Designing a nanobody against the YoeB protein of Herbaspirillum

A surface that mixes oily and charged side chains poses a double problem: a binder must cover the nonpolar patches while compensating any polar group it cuts off from water. The site considered here, on the putative mRNA interferase YoeB from Herbaspirillum, is such a surface, built from strands, loops and a little helix. The binder is a nanobody, with three variable loops (CDR1 to CDR3) on a framework. All structures and binding outcomes described here come from computation, and none has been measured.

Target sequence: MKLLMTPMAQEDFAFWRRQDGELARRIARLLRRLRDGDSLPAQQVSALPLRLQGLSSVRLNAEHRLVFERLRGRIVVHQCRFHY

Starting nanobody: QVQLQESGGGLVQAGGSLRLSCAASGRTFSIRKIGWFRQAPGKEREFVATVFAFFDLTVYADFVKGRFTLSRDNAKNMVYLQMNSLKPEDTAVYYCGALVPVSRNGKPGLDDYWGQGTQVTVSS

Computed backbone of the complex, before any changes:
Amino acid sequence: MKLLMTPMAQEDFAFWRRQDGELARRIARLLRRLRDGDSLPAQQVSALPLRLQGLSSVRLNAEHRLVFERLRGRIVVHQCRFHY
Amino acid sequence: QVQLQESGGGLVQAGGSLRLSCAASGRTFSIRKIGWFRQAPGKEREFVATVFAFFDLTVYADFVKGRFTLSRDNAKNMVYLQMNSLKPEDTAVYYCGALVPVSRNGKPGLDDYWGQGTQVTVSS
């Protein structure tokens, strides 16, 4: 499965690599799981309240989420910082 | 801060074609993905086709089956949906929708923006 990161997602991940290595490592593991097609624990995944279909979020901590969507053979990661 | 305006809807016989246009204005450089959704009476709005701003990736709903083609003209900030081989089941209001980063309390987030819609009616 191909994993694509938007420019904002790339900036967010770079931010975490600089500011919180533990969180950056958790994000890296999550990205590998998504790319490999592994299921995520349902309690960690929420559908976004937006009207756009297919967007999901994974809780990273109280303040931050990783937002992604699944497409045919692809995962698109939109951001991995802040809460909307 | 993004406005979307659809046009090109109308009445057409089954088997016919229509081309929908979506004019984007405002902070169009911030759009992450943009595309078409539709809503028939009594049904939920459903995905038709989208294109991502930063990838050469266009995605279609399964029911399209090659009948519709999404294209865009970035110089004009236009997105088009060419609809061929139209069926009565395609009758709906077609909306242009865009995923846009926003600022909430000084923090980045995502939101969606929608046009007012354009009616497509396919008669048998």

Residues are numbered sequentially along each chain, without an antibody numbering scheme. Each round makes replacements in the best design so far and is judged against it.

1. F52Y+D111S is predicted to bind much better. In CDR2, the binder's Y52 keeps the phenylalanine's packing against target E69, L71 and V76 and adds a hydrogen bond to E69, as suits a hydroxyl beside a carboxylate. CDR3 position 111 only grazes target L50, before and after. The new bond is a plausible source of the gain, but the replacements arrive together and cannot be credited separately. Both are carried forward.

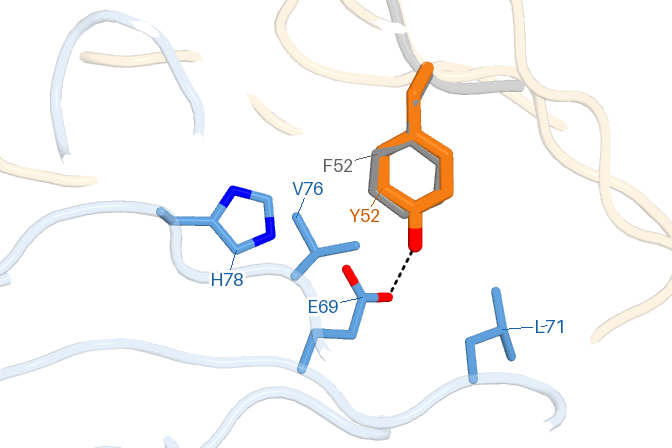
F52Y beside target E69, L71, V76 and H78, with the old side chain in gray, the new one in orange and target residues in blue. The close-ups each come from a single predicted structure, whose polar contacts are dashed; some don't hold up in repeat predictions, and the text doesn't count them.

2. Y52L brings a large predicted loss. The leucine still reaches target L71 and V76 but neither packs against nor bonds to E69, and the binder's K33 loses its packing against target L52 and E69. Nonpolar bulk alone seems insufficient here, so tyrosine stays.

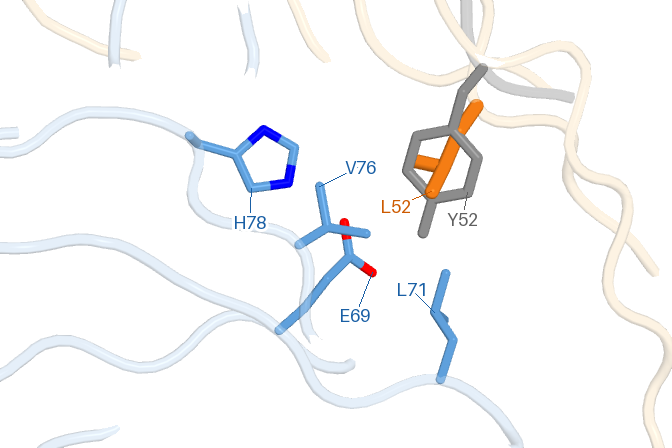
Y52L with target E69, L71, V76 and H78.

3. With S111A, predicted binding is far weaker. No reliable bound arrangement emerges for the variant. Since the serine only brushes target L50, its contacts do not explain the result, though its hydroxyl may help shape CDR3. Serine is retained.

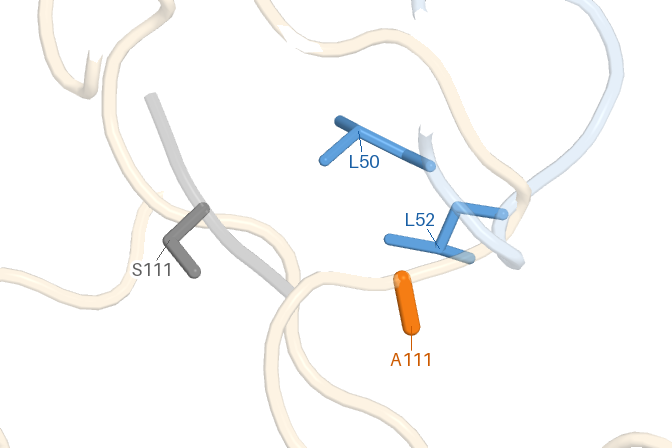
S111A near target L50 and L52, with the variant laid onto the earlier design's pose.

4. A53V is predicted to strengthen binding. Neither residue makes steady contact with the target, so any benefit is presumably indirect. The branched valine might steady CDR2 next to the binder's Y52. V53 joins the best design so far.

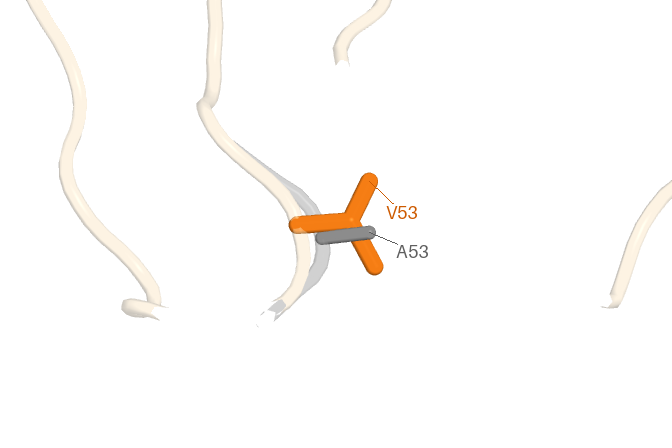
A53V, with no target residue close enough to be drawn.

5. For R104F, the predicted effect is strongly negative. The CDR3 arginine donates a hydrogen bond to the backbone of Y84, the target's last residue, which a phenyl ring cannot do. The variant has no dependable modelled position on the target, so the cause is uncertain. Arginine remains.

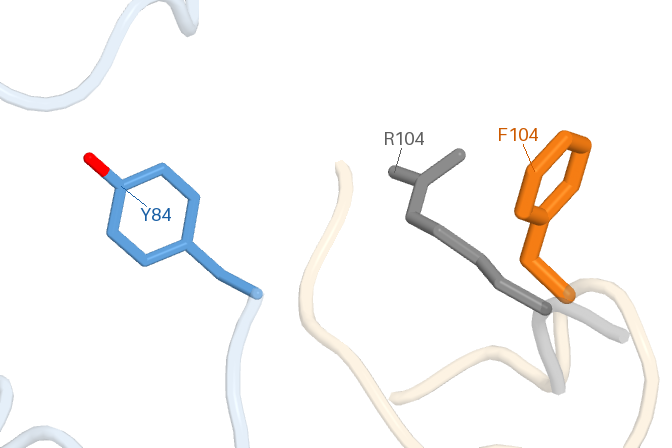
R104F with target Y84.

6. P108D is predicted to bind worse. The CDR3 proline rests against target F82. Aspartate keeps that contact, reaches target M8 and forms a backbone hydrogen bond with Q79. These additions may be outweighed by placing a charge among nonpolar groups, or by losing proline's restraint on the loop. Proline is kept.

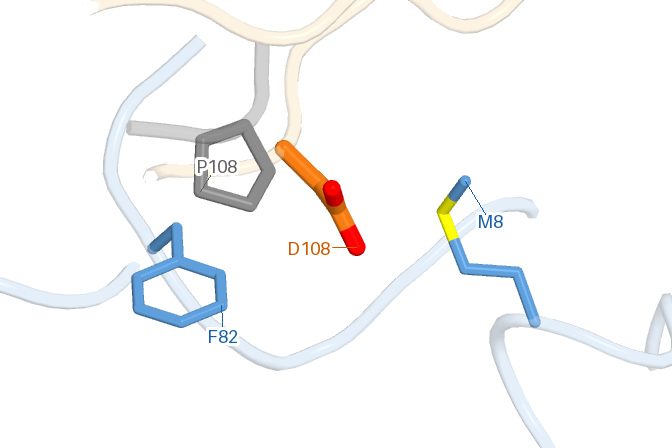
P108D with target M8 and F82.

7. D112S is predicted to weaken binding sharply. The CDR3 aspartate lies against target L50 and L52 and hydrogen bonds to the backbone of R51 and L52, whereas serine keeps only the packing on L52. The binder's W114 also loses contact with target R51, and its R104 loses the bond to Y84. A carboxylate accepts hydrogen bonds well from backbone amides, and this one probably anchors the target loop. It stays.

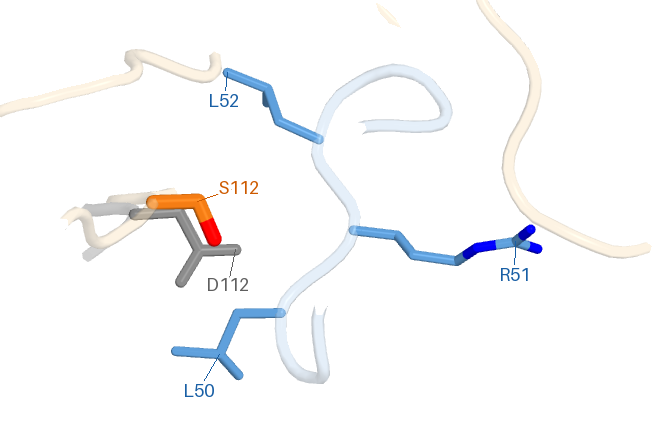
D112S with target L50, R51 and L52.

8. R32D+F55Y gives a predicted loss. In CDR1, the aspartate gives up arginine's packing on target M8, touching T6 and hydrogen bonding to H78 instead. In CDR2, the tyrosine bonds to the backbone of target M5 but loses phenylalanine's contacts with T6 and V76. The new bonds may not repay the lost packing, although either replacement could be responsible. Neither is adopted.

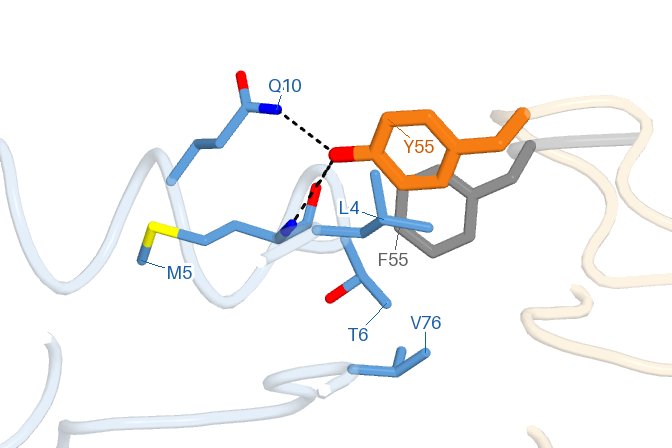
F55Y with target L4, M5, T6, Q10 and V76.

9. R32F leaves predicted binding about the same. The ring preserves contact with target M8 and adds H78, which the binder's Y52 now also touches, while the bond from binder R104 to target Y84 disappears. An aromatic ring appears to fit here without offering a net advantage, and the best design so far is unchanged.

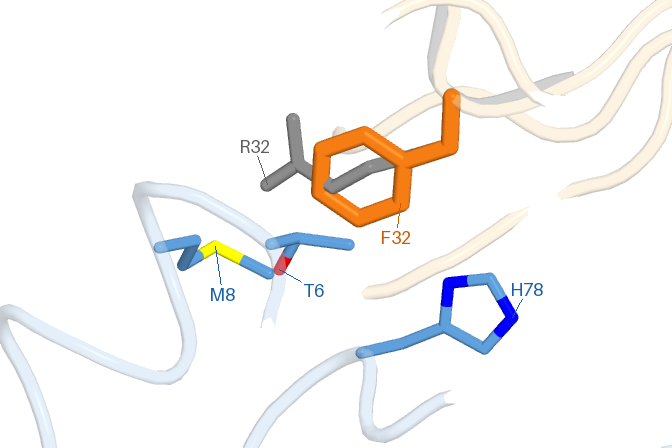
R32F with target T6, M8 and H78.

10. R32H yields a predicted gain. Where arginine packs only on target M8, histidine packs on T6, M8 and H78 and hydrogen bonds to H78. Nearby, binder Y52 gains target H78 and binder F54 gains T6, while binder F55 leaves V76. The comparison with phenylalanine suggests that this position benefits from a compact ring that can also form a polar bond. H32 is carried forward.

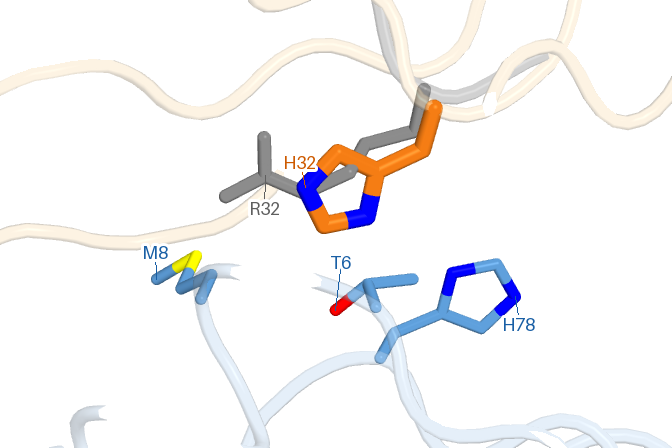
R32H with target T6, M8 and H78.

11. H32R+Y52H is predicted to bind much worse. The restored arginine touches target M8 and bonds to the backbone of H78, but lacks histidine's packing on T6 and H78. The binder's H52 still bonds to target E69 and touches L71, yet no longer reaches V76 or H78. Undoing round 10 probably explains part of the loss, and the smaller ring at position 52 may explain the rest. Both replacements are discarded.

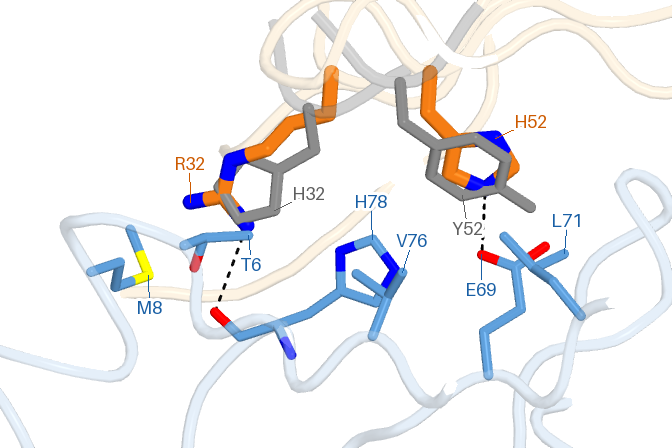
Y52H and H32R with target T6, M8, E69, L71, V76 and H78.

12. L99F makes no appreciable difference to predicted binding. The CDR3 leucine sits against target L52, L55 and H78, and phenylalanine keeps these while extending to L48 and L50. This leucine-rich patch seems to accept either nonpolar side chain, with no reward for the extra reach. Leucine is left in place.

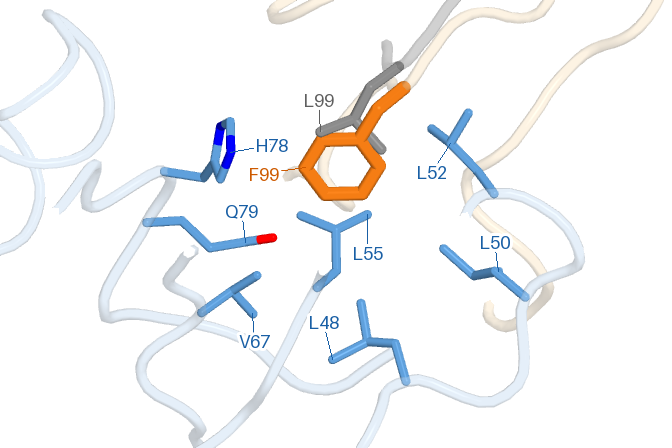
L99F with target L48, L50, L52, L55, V67, H78 and Q79.

13. For L110M, the predicted effect is roughly neutral. Leucine at this CDR3 position touches target V67 and Q79, and methionine touches only Q79. A flexible nonpolar chain of similar volume apparently serves as well, even without V67. The design keeps leucine.

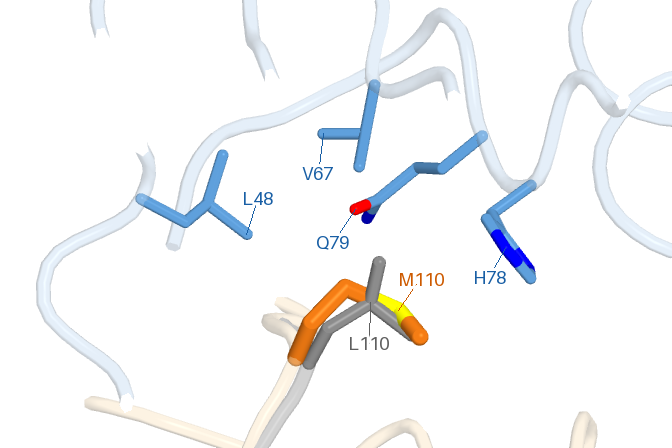
L110M with target L48, V67, H78 and Q79.

14. With D112N, predicted binding is weaker. Asparagine has nearly the shape of aspartate, yet it only skims target L50 and Q53 and makes neither backbone bond to R51 nor to L52. Binder L99 also loses target L52, and binder W114 loses R51. This suggests that the charged carboxylate matters beyond its size, and aspartate is retained.

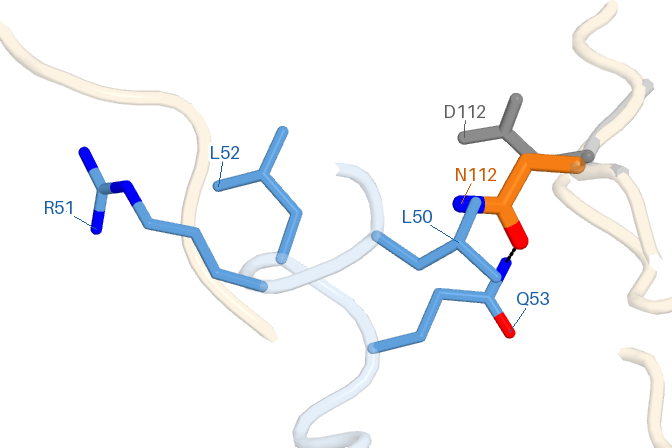
D112N with target L50, R51, L52 and Q53.

15. D112S, now in the design carrying H32, is predicted to bind worse. Serine bonds to the backbone of target L52 but loses the bond to R51 and the packing on L50 and L52. Binder W114 again parts from target R51. The loss is milder than in round 7, but a short hydroxyl still seems an incomplete substitute, so D112 stays.

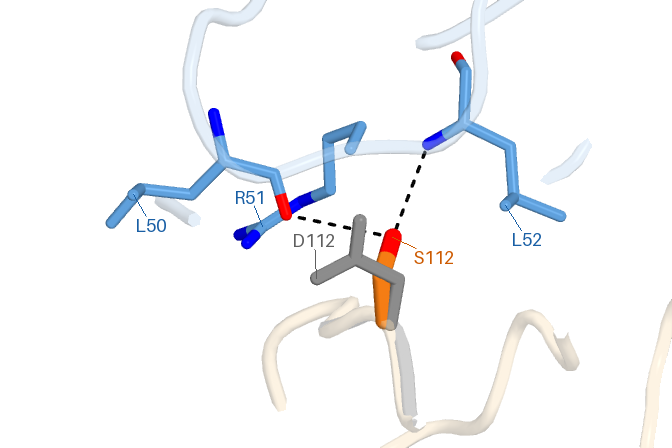
D112S with target L50, R51 and L52.

16. H32Y+F55Y produces a large predicted loss. The binder's Y32 touches target T6 and M8 but loses both packing and bonding with H78. Its Y55 bonds to the backbone of target M5 and T6 but packs only on L4. As in round 8, tyrosine at 55 trades packing for polar bonds, but it again has a partner replacement, so its own cost is unknown. Neither change is kept.

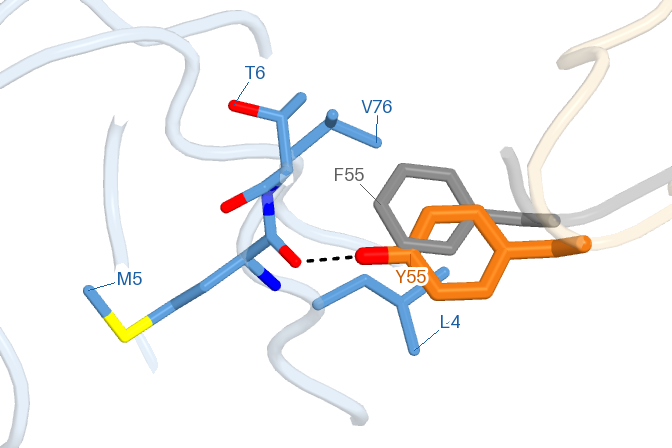
F55Y with target L4, M5, T6 and V76.

17. L110W is predicted to weaken binding. Tryptophan gives up target V67, spreads across M8, L48, H78 and Q79, and hydrogen bonds to Q79. Meanwhile, binder L99 loses target H78. Since methionine is tolerated, the bulky indole may be crowding its neighbors despite its wider contact. Leucine remains.

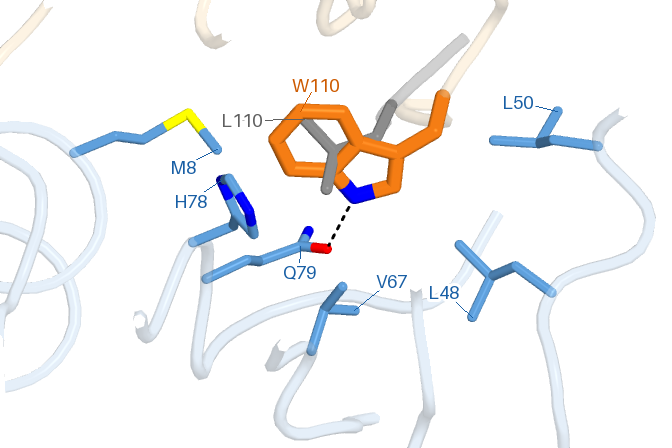
L110W with target M8, L48, L50, V67, H78 and Q79.

18. For A98Y, the predicted effect is strongly negative. Both residues, at the base of CDR3, make only glancing contact with target L52, and framework R45 gains a backbone hydrogen bond with target Q53. These contacts do not account for the loss. The large ring may disturb the nanobody's own packing, and alanine is kept.

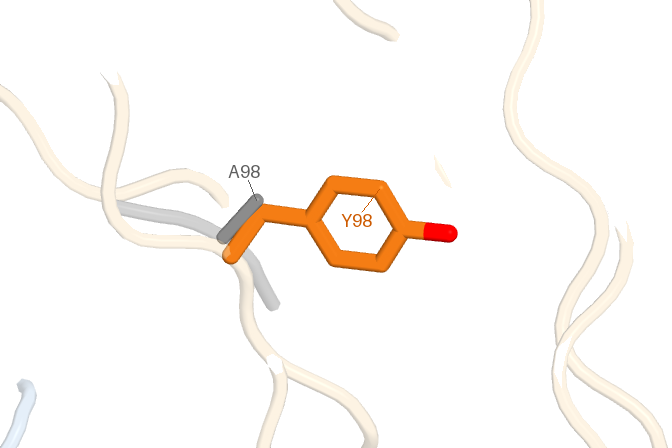
A98Y, with no target residue near enough to be drawn.

The best design overall is that of round 10. It carries R32H+F52Y+A53V+D111S, has a confidently modelled interface, and is predicted to bind much better than the starting nanobody.

Final nanobody: QVQLQESGGGLVQAGGSLRLSCAASGRTFSIHKIGWFRQAPGKEREFVATVYVFFDLTVYADFVKGRFTLSRDNAKNMVYLQMNSLKPEDTAVYYCGALVPVSRNGKPGLSDYWGQGTQVTVSS

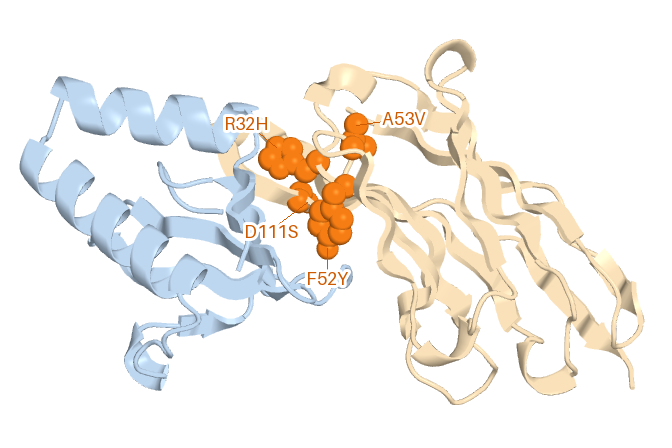
The whole final complex, with the target in pale blue, the binder in pale orange and the side chains that differ from the start as orange spheres.

Against this target, the predictions favor side chains that combine packing with a well-placed hydrogen bond. Binder position 32 does best with histidine, which meets target T6, M8 and H78. Position 52 suits tyrosine, which bonds to target E69 while covering L71, V76 and H78, beside the salt bridge from binder K33 to E69. Position 112 calls for aspartate against the backbone of target R51 and L52.

Around these, the favored design has phenylalanines at 54 and 55 over the target's L4 to P7 stretch, leucine or phenylalanine at 99, and leucine or methionine at 110. Binder P108 rests on target F82, and binder R104 reaches the backbone of Y84. Valine at 53 and serine at 111 are also favored, despite little or no target contact.

The predictions argue against leucine at 52, serine or asparagine at 112, alanine at 111, aspartate at 108, and large rings at 98, 104 or 110. Tyrosine at 55 and histidine at 52 are suspect, though neither is tested alone. Throughout, extra contacts are no guarantee of stronger predicted binding, particularly when they displace packing or bonds already in place.